# Substitutions in a minibinder designed against FliS

The target was the flagellar secretion chaperone FliS from Bacillaceae.

Target sequence: MEFLTEEAVYKKTPQQLTALLYEGLINSLEEAIASTKKGDYIHANKRLQKANDILRRLGVGLKYDAGIIAHQLDALYNYMAERLIDANVKKDVAMMEEVLTIAKDIANAWNEALKKQPTTNVAAKKAAAYEQFIMTE

Starting binder sequence: MLEYLEELLKKYGNNPKIRKIIELLIEIYKIIEEEEKKEGDGEESEEMMAIYIALFIIFMRILNPLIKQ

Predicted structure:
Amino acid sequence: MEFLTEEAVYKKTPQQLTALLYEGLINSLEEAIASTKKGDYIHANKRLQKANDILRRLGVGLKYDAGIIAHQLDALYNYMAERLIDANVKKDVAMMEEVLTIAKDIANAWNEALKKQPTTNVAAKKAAAYEQFIMTE
Amino acid sequence: MLEYLEELLKKYGNNPKIRKIIELLIEIYKIIEEEEKKEGDGEESEEMMAIYIALFIIFMRILNPLIKQ
Repeated sequence: MEFLTEEAVYKKTPQQLTALLYEGLINSLEEAIASTKKGDYIHANKRLQKANDILRRLGVGLKYDAGIIAHQLDALYNYMAERLIDANVKKDVAMMEEVLTIAKDIANAWNEALKKQPTTNVAAKKAAAYEQFIMTE
Repeated sequence: MLEYLEELLKKYGNNPKIRKIIELLIEIYKIIEEEEKKEGDGEESEEMMAIYIALFIIFMRILNPLIKQ
């Protein structure tokens, strides 16, 4: 666990702040899922509201720092937020877990980009992704 | 792949939600194809490739249940 002072937060790049927001999003979703499973819907609602606030901050923070894919990231964040609203109304853990999986996937990809390393096995990952899509037909 | 996504757009394009997702997939696919042609000329493009692939996979997973009713 990293200790975050105001000075340390102030010095982070926008890309580093985005990674921290993803971490907060993931934690809020995990807490909401745990609370919903226990029937603590007041706490779950509070955690889901925090998750949606973080998604809003992610959208505002784009200011197209993500370059040519800012449009696609914005669409993803909006989908996640709408999905969480519906999940909260229905108390549907599976929908929350769907959003959590998305959050983890994009956060992992973002952290890979921050390391400035080529994605290992890009061709293999791309081929597997395309085959999975085609094979589901 | 592009031809397949364009066929899906013709088939499902009357549904605005599905159309939007397919258009996003087409845009991402084109970005991936263009960035691969650079062969590492820009380190920034290689850094972003993980994000492009992740977005493509995520939107495919969102799309599949909508078109497989």

All structures and changes in binding were computational predictions, and none was confirmed by measurement.

## 1. Y to F at position 29 and E to D at position 47

The model suggested that changing Y to F at binder position 29 and E to D at position 47 did not affect recognition of the target. Without its hydroxyl, F29 no longer held the contact with target Y130. E47 had rested against target A113 and K116, whereas the shorter D47 only grazed A113. These contacts appeared dispensable, and the starting design remained the parent sequence.

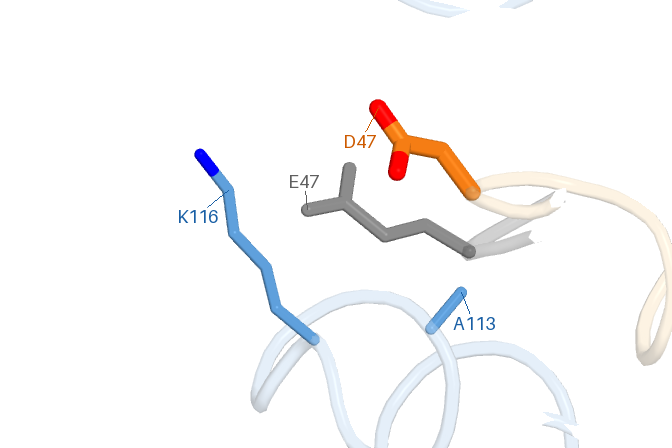
E to D at position 47 near target A113 and K116, with the old side chain in gray, the new one in orange and target residues in blue. In every panel, a dashed line is a polar contact in that particular model; some don't hold up in repeat predictions, and the text doesn't count them.

## 2. F to Y at position 59

Changing F to Y at position 59 appeared to severely impair modeled binding. F59, in binder helix 3, had lain against target A75 and L76, but the mutant could not be placed on the target with confidence. One possible cause was that a hydroxyl at the ring's tip fitted poorly on this nonpolar patch. The substitution was dropped.

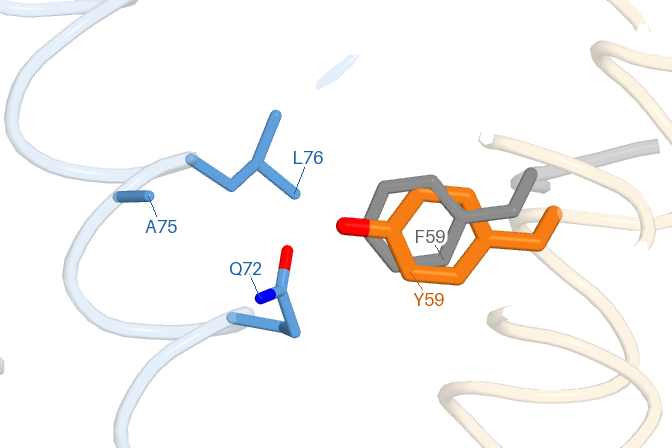
F to Y at position 59, with target Q72, A75 and L76.

## 3. N to D at position 14

N to D at position 14 was likely a wash for predicted binding. Neither side chain at this binder loop position made steady contact with the target, so the added negative charge presumably had little to attract or repel. The parent sequence was retained.

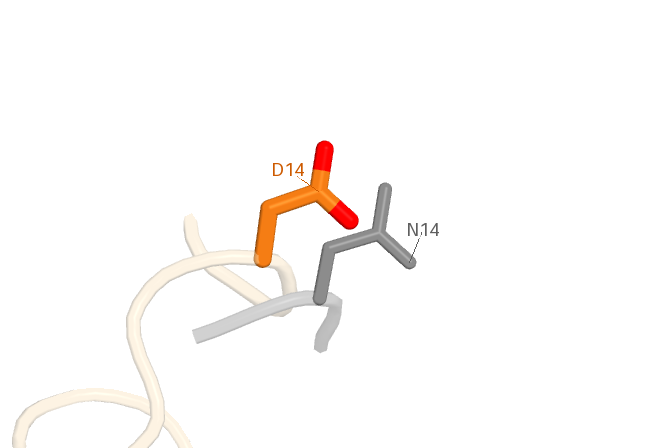
N to D at position 14, with no target residue near enough to be drawn.

## 4. Y to S at position 4 and L to M at position 24

With Y to S at position 4 and L to M at position 24, predicted binding was worse. S4, in helix 1, still touched target F133 but offered much less surface than the aromatic ring. M24, in helix 2, kept leucine's contacts with target Q72 and A75 and lost the one with H71. Either substitution could have loosened the fit, and neither was kept.

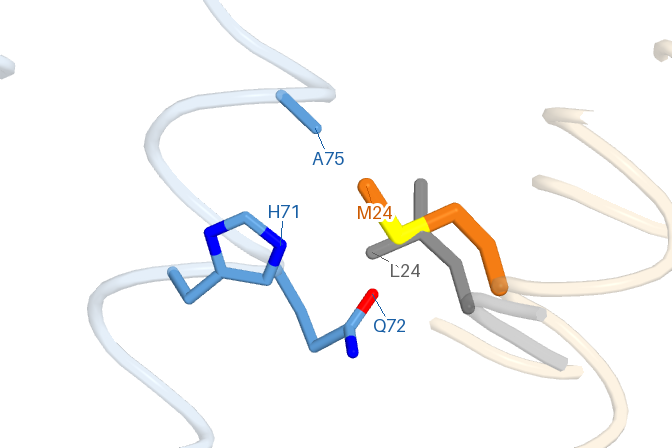
L to M at position 24, with target H71, Q72 and A75.

## 5. M to L at position 60

Swapping M to L at position 60 was expected to leave an equally good binder. Both side chains sat against target A129 and F133, suggesting that either of these similarly sized hydrophobic residues could cover the patch. The parent sequence kept M60.

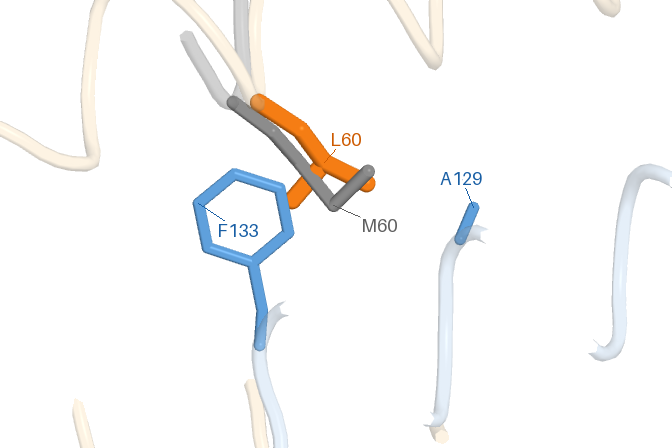
M to L at position 60, with target A129 and F133.

## 6. F to Y at position 56

The mutant with F to Y at position 56 fell far short of the parent sequence in the predictions. F56, in helix 3, had contacted target Y130, and no reliable bound arrangement emerged for Y56. The hydroxyl may have lacked room or a polar partner, although no contacts were available to check this. The substitution was discarded.

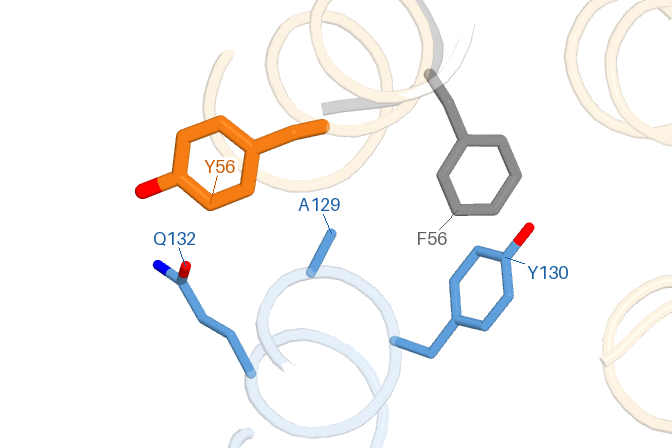
F to Y at position 56, overlaid on the parent's pose, with target A129, Y130 and Q132.

## 7. I to W at position 58

The model suggested that I to W at position 58 greatly hindered recognition of the target. I58 had nestled among target L76, I102 and D105, while the mutant's placement was uncertain. The rigid indole was probably too bulky for a site that accommodated a compact, branched side chain. I58 was retained.

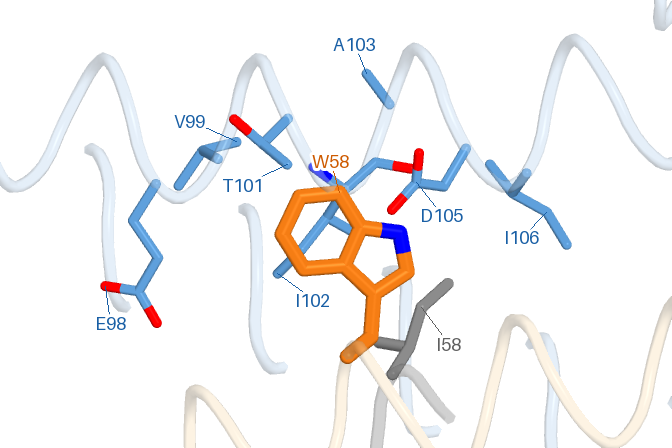
I to W at position 58, overlaid on the parent's pose, with nearby target residues including T101, I102, D105 and I106.

## 8. P to R at position 65

Changing P to R at position 65 appeared to enhance modeled binding. P65, late in helix 3, had made no lasting contact with the target. The long arginine reached target E98 to form a salt bridge and hydrogen bonded to target Y79, while binder L55 gained a contact with target L76.

These interactions apparently outweighed the nearby positive charge of target R83. Removing proline may also have favored the helix by restoring a backbone hydrogen-bond donor. This mutant became the parent sequence.

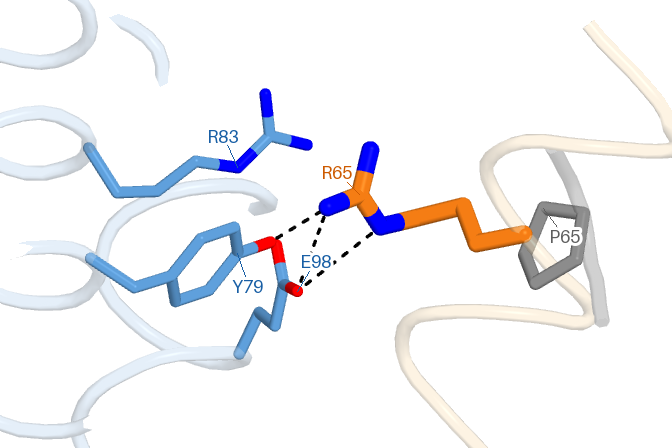
P to R at position 65, with target Y79, R83 and E98.

## 9. E to F at position 47

E to F at position 47 was likely neither an improvement nor a setback in predicted binding. The ring kept glutamate's contact with target A113, gave up K116 and reached Q15, W110 and L114. Other contacts shifted both ways: binder M48 and I51 gained target I69, while binder M1 lost target F133 and binder I31 lost target I68. These changes may have offset one another, and the substitution was not adopted.

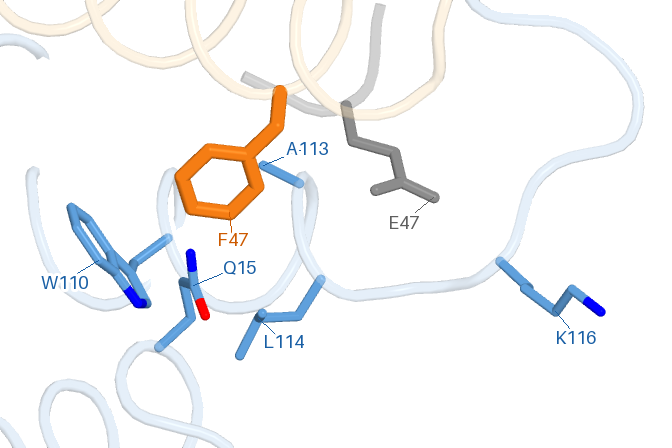
E to F at position 47, with target Q15, W110, A113, L114 and K116.

## 10. E to Q at position 35 and A to L at position 54

With E to Q at position 35 and A to L at position 54, predicted binding was much worse. E35 had only brushed target I68, and Q35 made no steady contact. A54 had lightly touched target D105 and A109, whereas L54 pressed against D105 and I106.

Elsewhere, binder M1 and Y4 lost target F133, and binder L24 traded target Q72 for H71. The larger leucine may have wedged the binder out of position, but its effect was not isolated. Both substitutions were dropped.

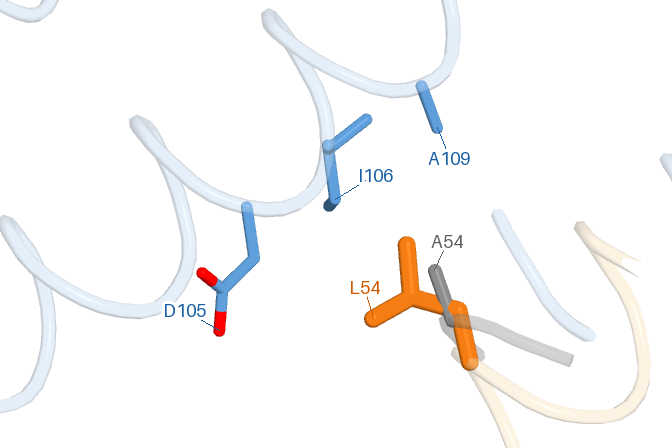
A to L at position 54, with target D105, I106 and A109.

## 11. A to I at position 50 and F to W at position 59

Swapping A to I at position 50 and F to W at position 59 was expected to give a stronger binder. A50 had contacted only target E112, and I50 extended to A109, P118 and T120 as well. W59 preserved the contacts with target A75 and L76, added Y79 and hydrogen bonded to Q72. The backbone of binder L24 also gained a hydrogen bond to target Q72.

Unlike the tyrosine tried earlier, tryptophan carries its polar group on the side of the ring system, which may have suited a nonpolar patch bordered by glutamine. Neither substitution could be credited alone, and both entered the parent sequence.

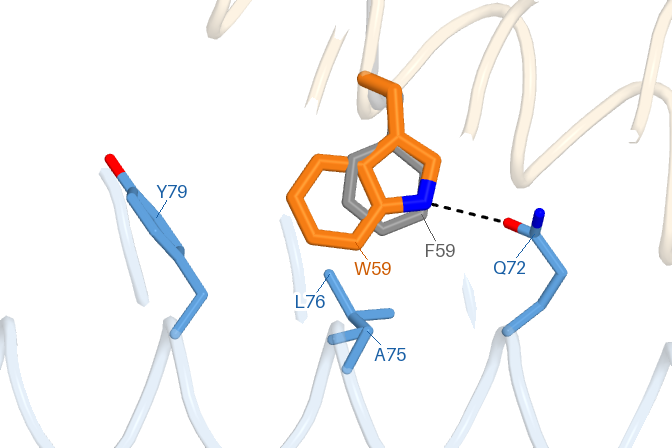
F to W at position 59, with target Q72, A75, L76 and Y79.

## 12. F to S at position 56

The mutant with F to S at position 56 was predicted to perform like the parent sequence. S56 lost the ring's contact with target Y130 and only skimmed A129, and binder E33 lost its salt bridge with target K126. The ring thus seemed inessential, at least in this parent, and tyrosine's earlier penalty more plausibly reflected excess length than polarity alone. F56 was retained.

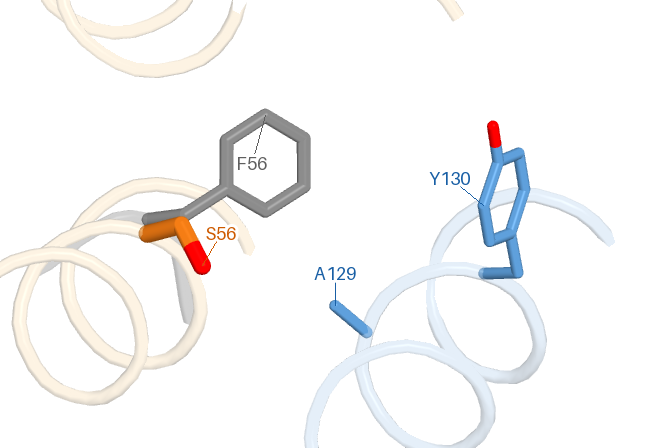
F to S at position 56, with target A129 and Y130.

## 13. M to I at position 1 and I to V at position 31

The model suggested that M to I at position 1 and I to V at position 31 hindered recognition of the target. M1 had spanned target Y130 and F133, but I1 reached only F133. V31, in helix 2, still contacted target I68 with a smaller side chain. Reduced hydrophobic coverage at either site could have been responsible, and neither substitution was kept.

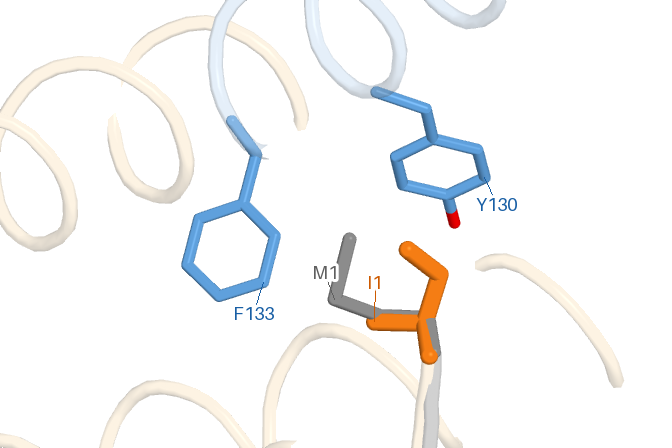
M to I at position 1, with target Y130 and F133.

## 14. Y to L at position 52

Changing Y to L at position 52 appeared to leave modeled binding unaffected. Leucine maintained tyrosine's contact with target I69, implying that this site needed neither the ring nor its hydroxyl. The parent sequence was unchanged.

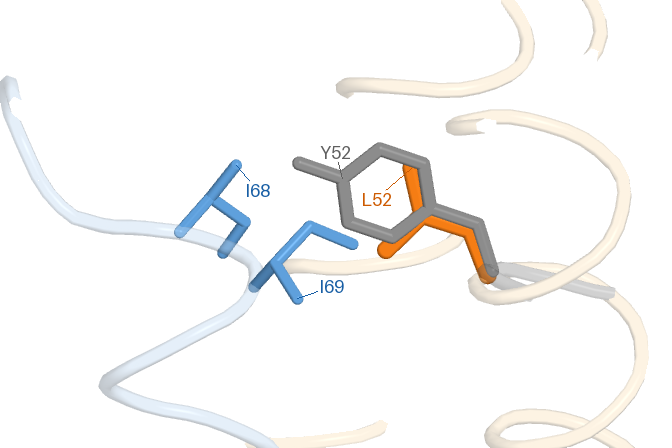
Y to L at position 52, with target I68 and I69.

## 15. M to W at position 1

M to W at position 1 was likely a setback for predicted binding. W1 touched target Y130 and F133, as methionine had, and binder E43 even gained a salt bridge with target K116. The contacts therefore did not explain the decline. M1 was retained.

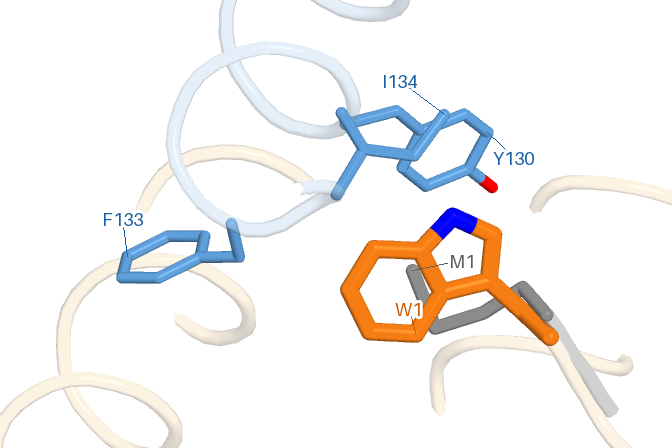
M to W at position 1, with target Y130, F133 and I134.

## 16. I to L at position 53

With I to L at position 53, predicted binding was essentially unaffected. L53 stayed against target K125 and K126 but lost V122, and binder I58 lost target I106. Either isomer could presumably cover the nonpolar stems of the lysines. The substitution was not carried forward.

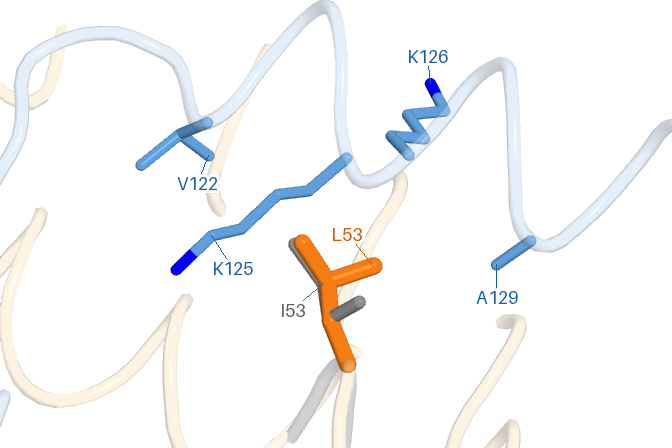
I to L at position 53, with target V122, K125, K126 and A129.

## 17. I to A at position 50 and I to W at position 51

Swapping I to A at position 50 and I to W at position 51 was expected to give a far weaker binder. A50 held none of isoleucine's contacts with target A109, E112, P118 and T120. W51 kept target I69 and W110, lost A113 and reached L73 and A109.

Further along helix 3, binder L55 and I58 lost target I106, and R65 lost its hydrogen bond to target Y79. The bulky indole may have displaced the helix, although its effect could not be separated from the loss of I50. Both isoleucines were retained.

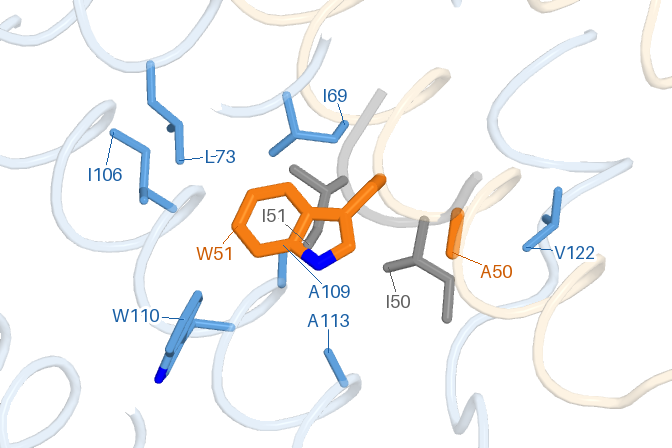
I to W at position 51 and I to A at position 50, with target residues including I69, L73, A109, W110 and A113.

## 18. E to F at position 47

Assessed in the current parent sequence, E to F at position 47 was predicted to perform like that parent. F47 added target W110 and L114 to the existing A113 contact, and binder E43 formed a salt bridge with target K116, while binder I50 traded target E112 for A113. As before, the broader contact brought no evident benefit, and E47 was kept.

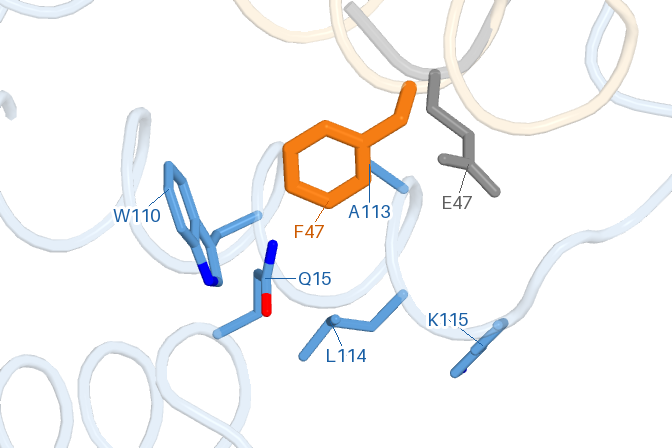
E to F at position 47, with target Q15, W110, A113, L114 and K115.

## Final design and target preferences

The best design came from mutant 11 and carried A to I at position 50, F to W at position 59 and P to R at position 65. It was predicted to bind far better than the starting design, with a confidently modeled interface.

Final binder sequence: MLEYLEELLKKYGNNPKIRKIIELLIEIYKIIEEEEKKEGDGEESEEMMIIYIALFIIWMRILNRLIKQ

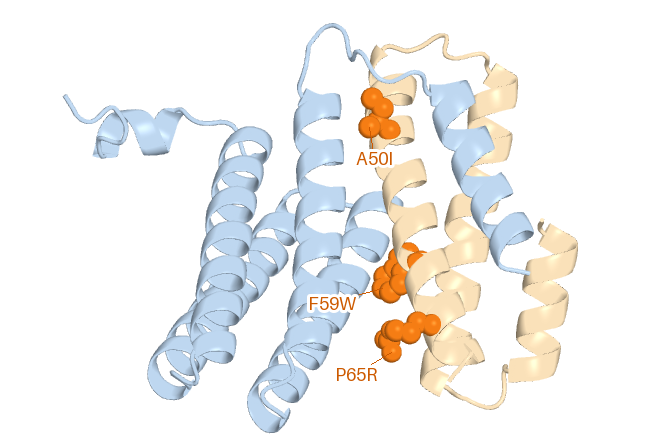
The final complex, with the target in pale blue, the binder in pale orange and side chains that differ from the start as orange spheres.

The predictions favored an interface carried by binder helix 3, with medium-sized aliphatic residues at positions 51, 55 and 58 against the target surface formed by I69, L73, L76, I102, I106 and W110. They also favored I50 near target A109 and P118 together with W59 beside target Q72 and Y79, and an arginine at position 65 able to reach target E98. At the amino terminus, M1 fared best against target Y130 and F133. Salt bridges from binder E33 and E36 to target K126, and from binder R61 to target D105, were present but never tested by substitution.

Binder positions 14, 29, 47, 52, 53 and 60 tolerated the replacements tried, as position 56 did serine. The predictions disfavored tyrosine at 56 or 59, tryptophan at 1 or 58 and, less certainly because they came in pairs, the substitutions at 4, 24 and 31 and larger residues at 51 or 54. Overall, they favored extending side chains toward unengaged target surface or polar partners, and avoiding added bulk where helix 3 already lay close to the target.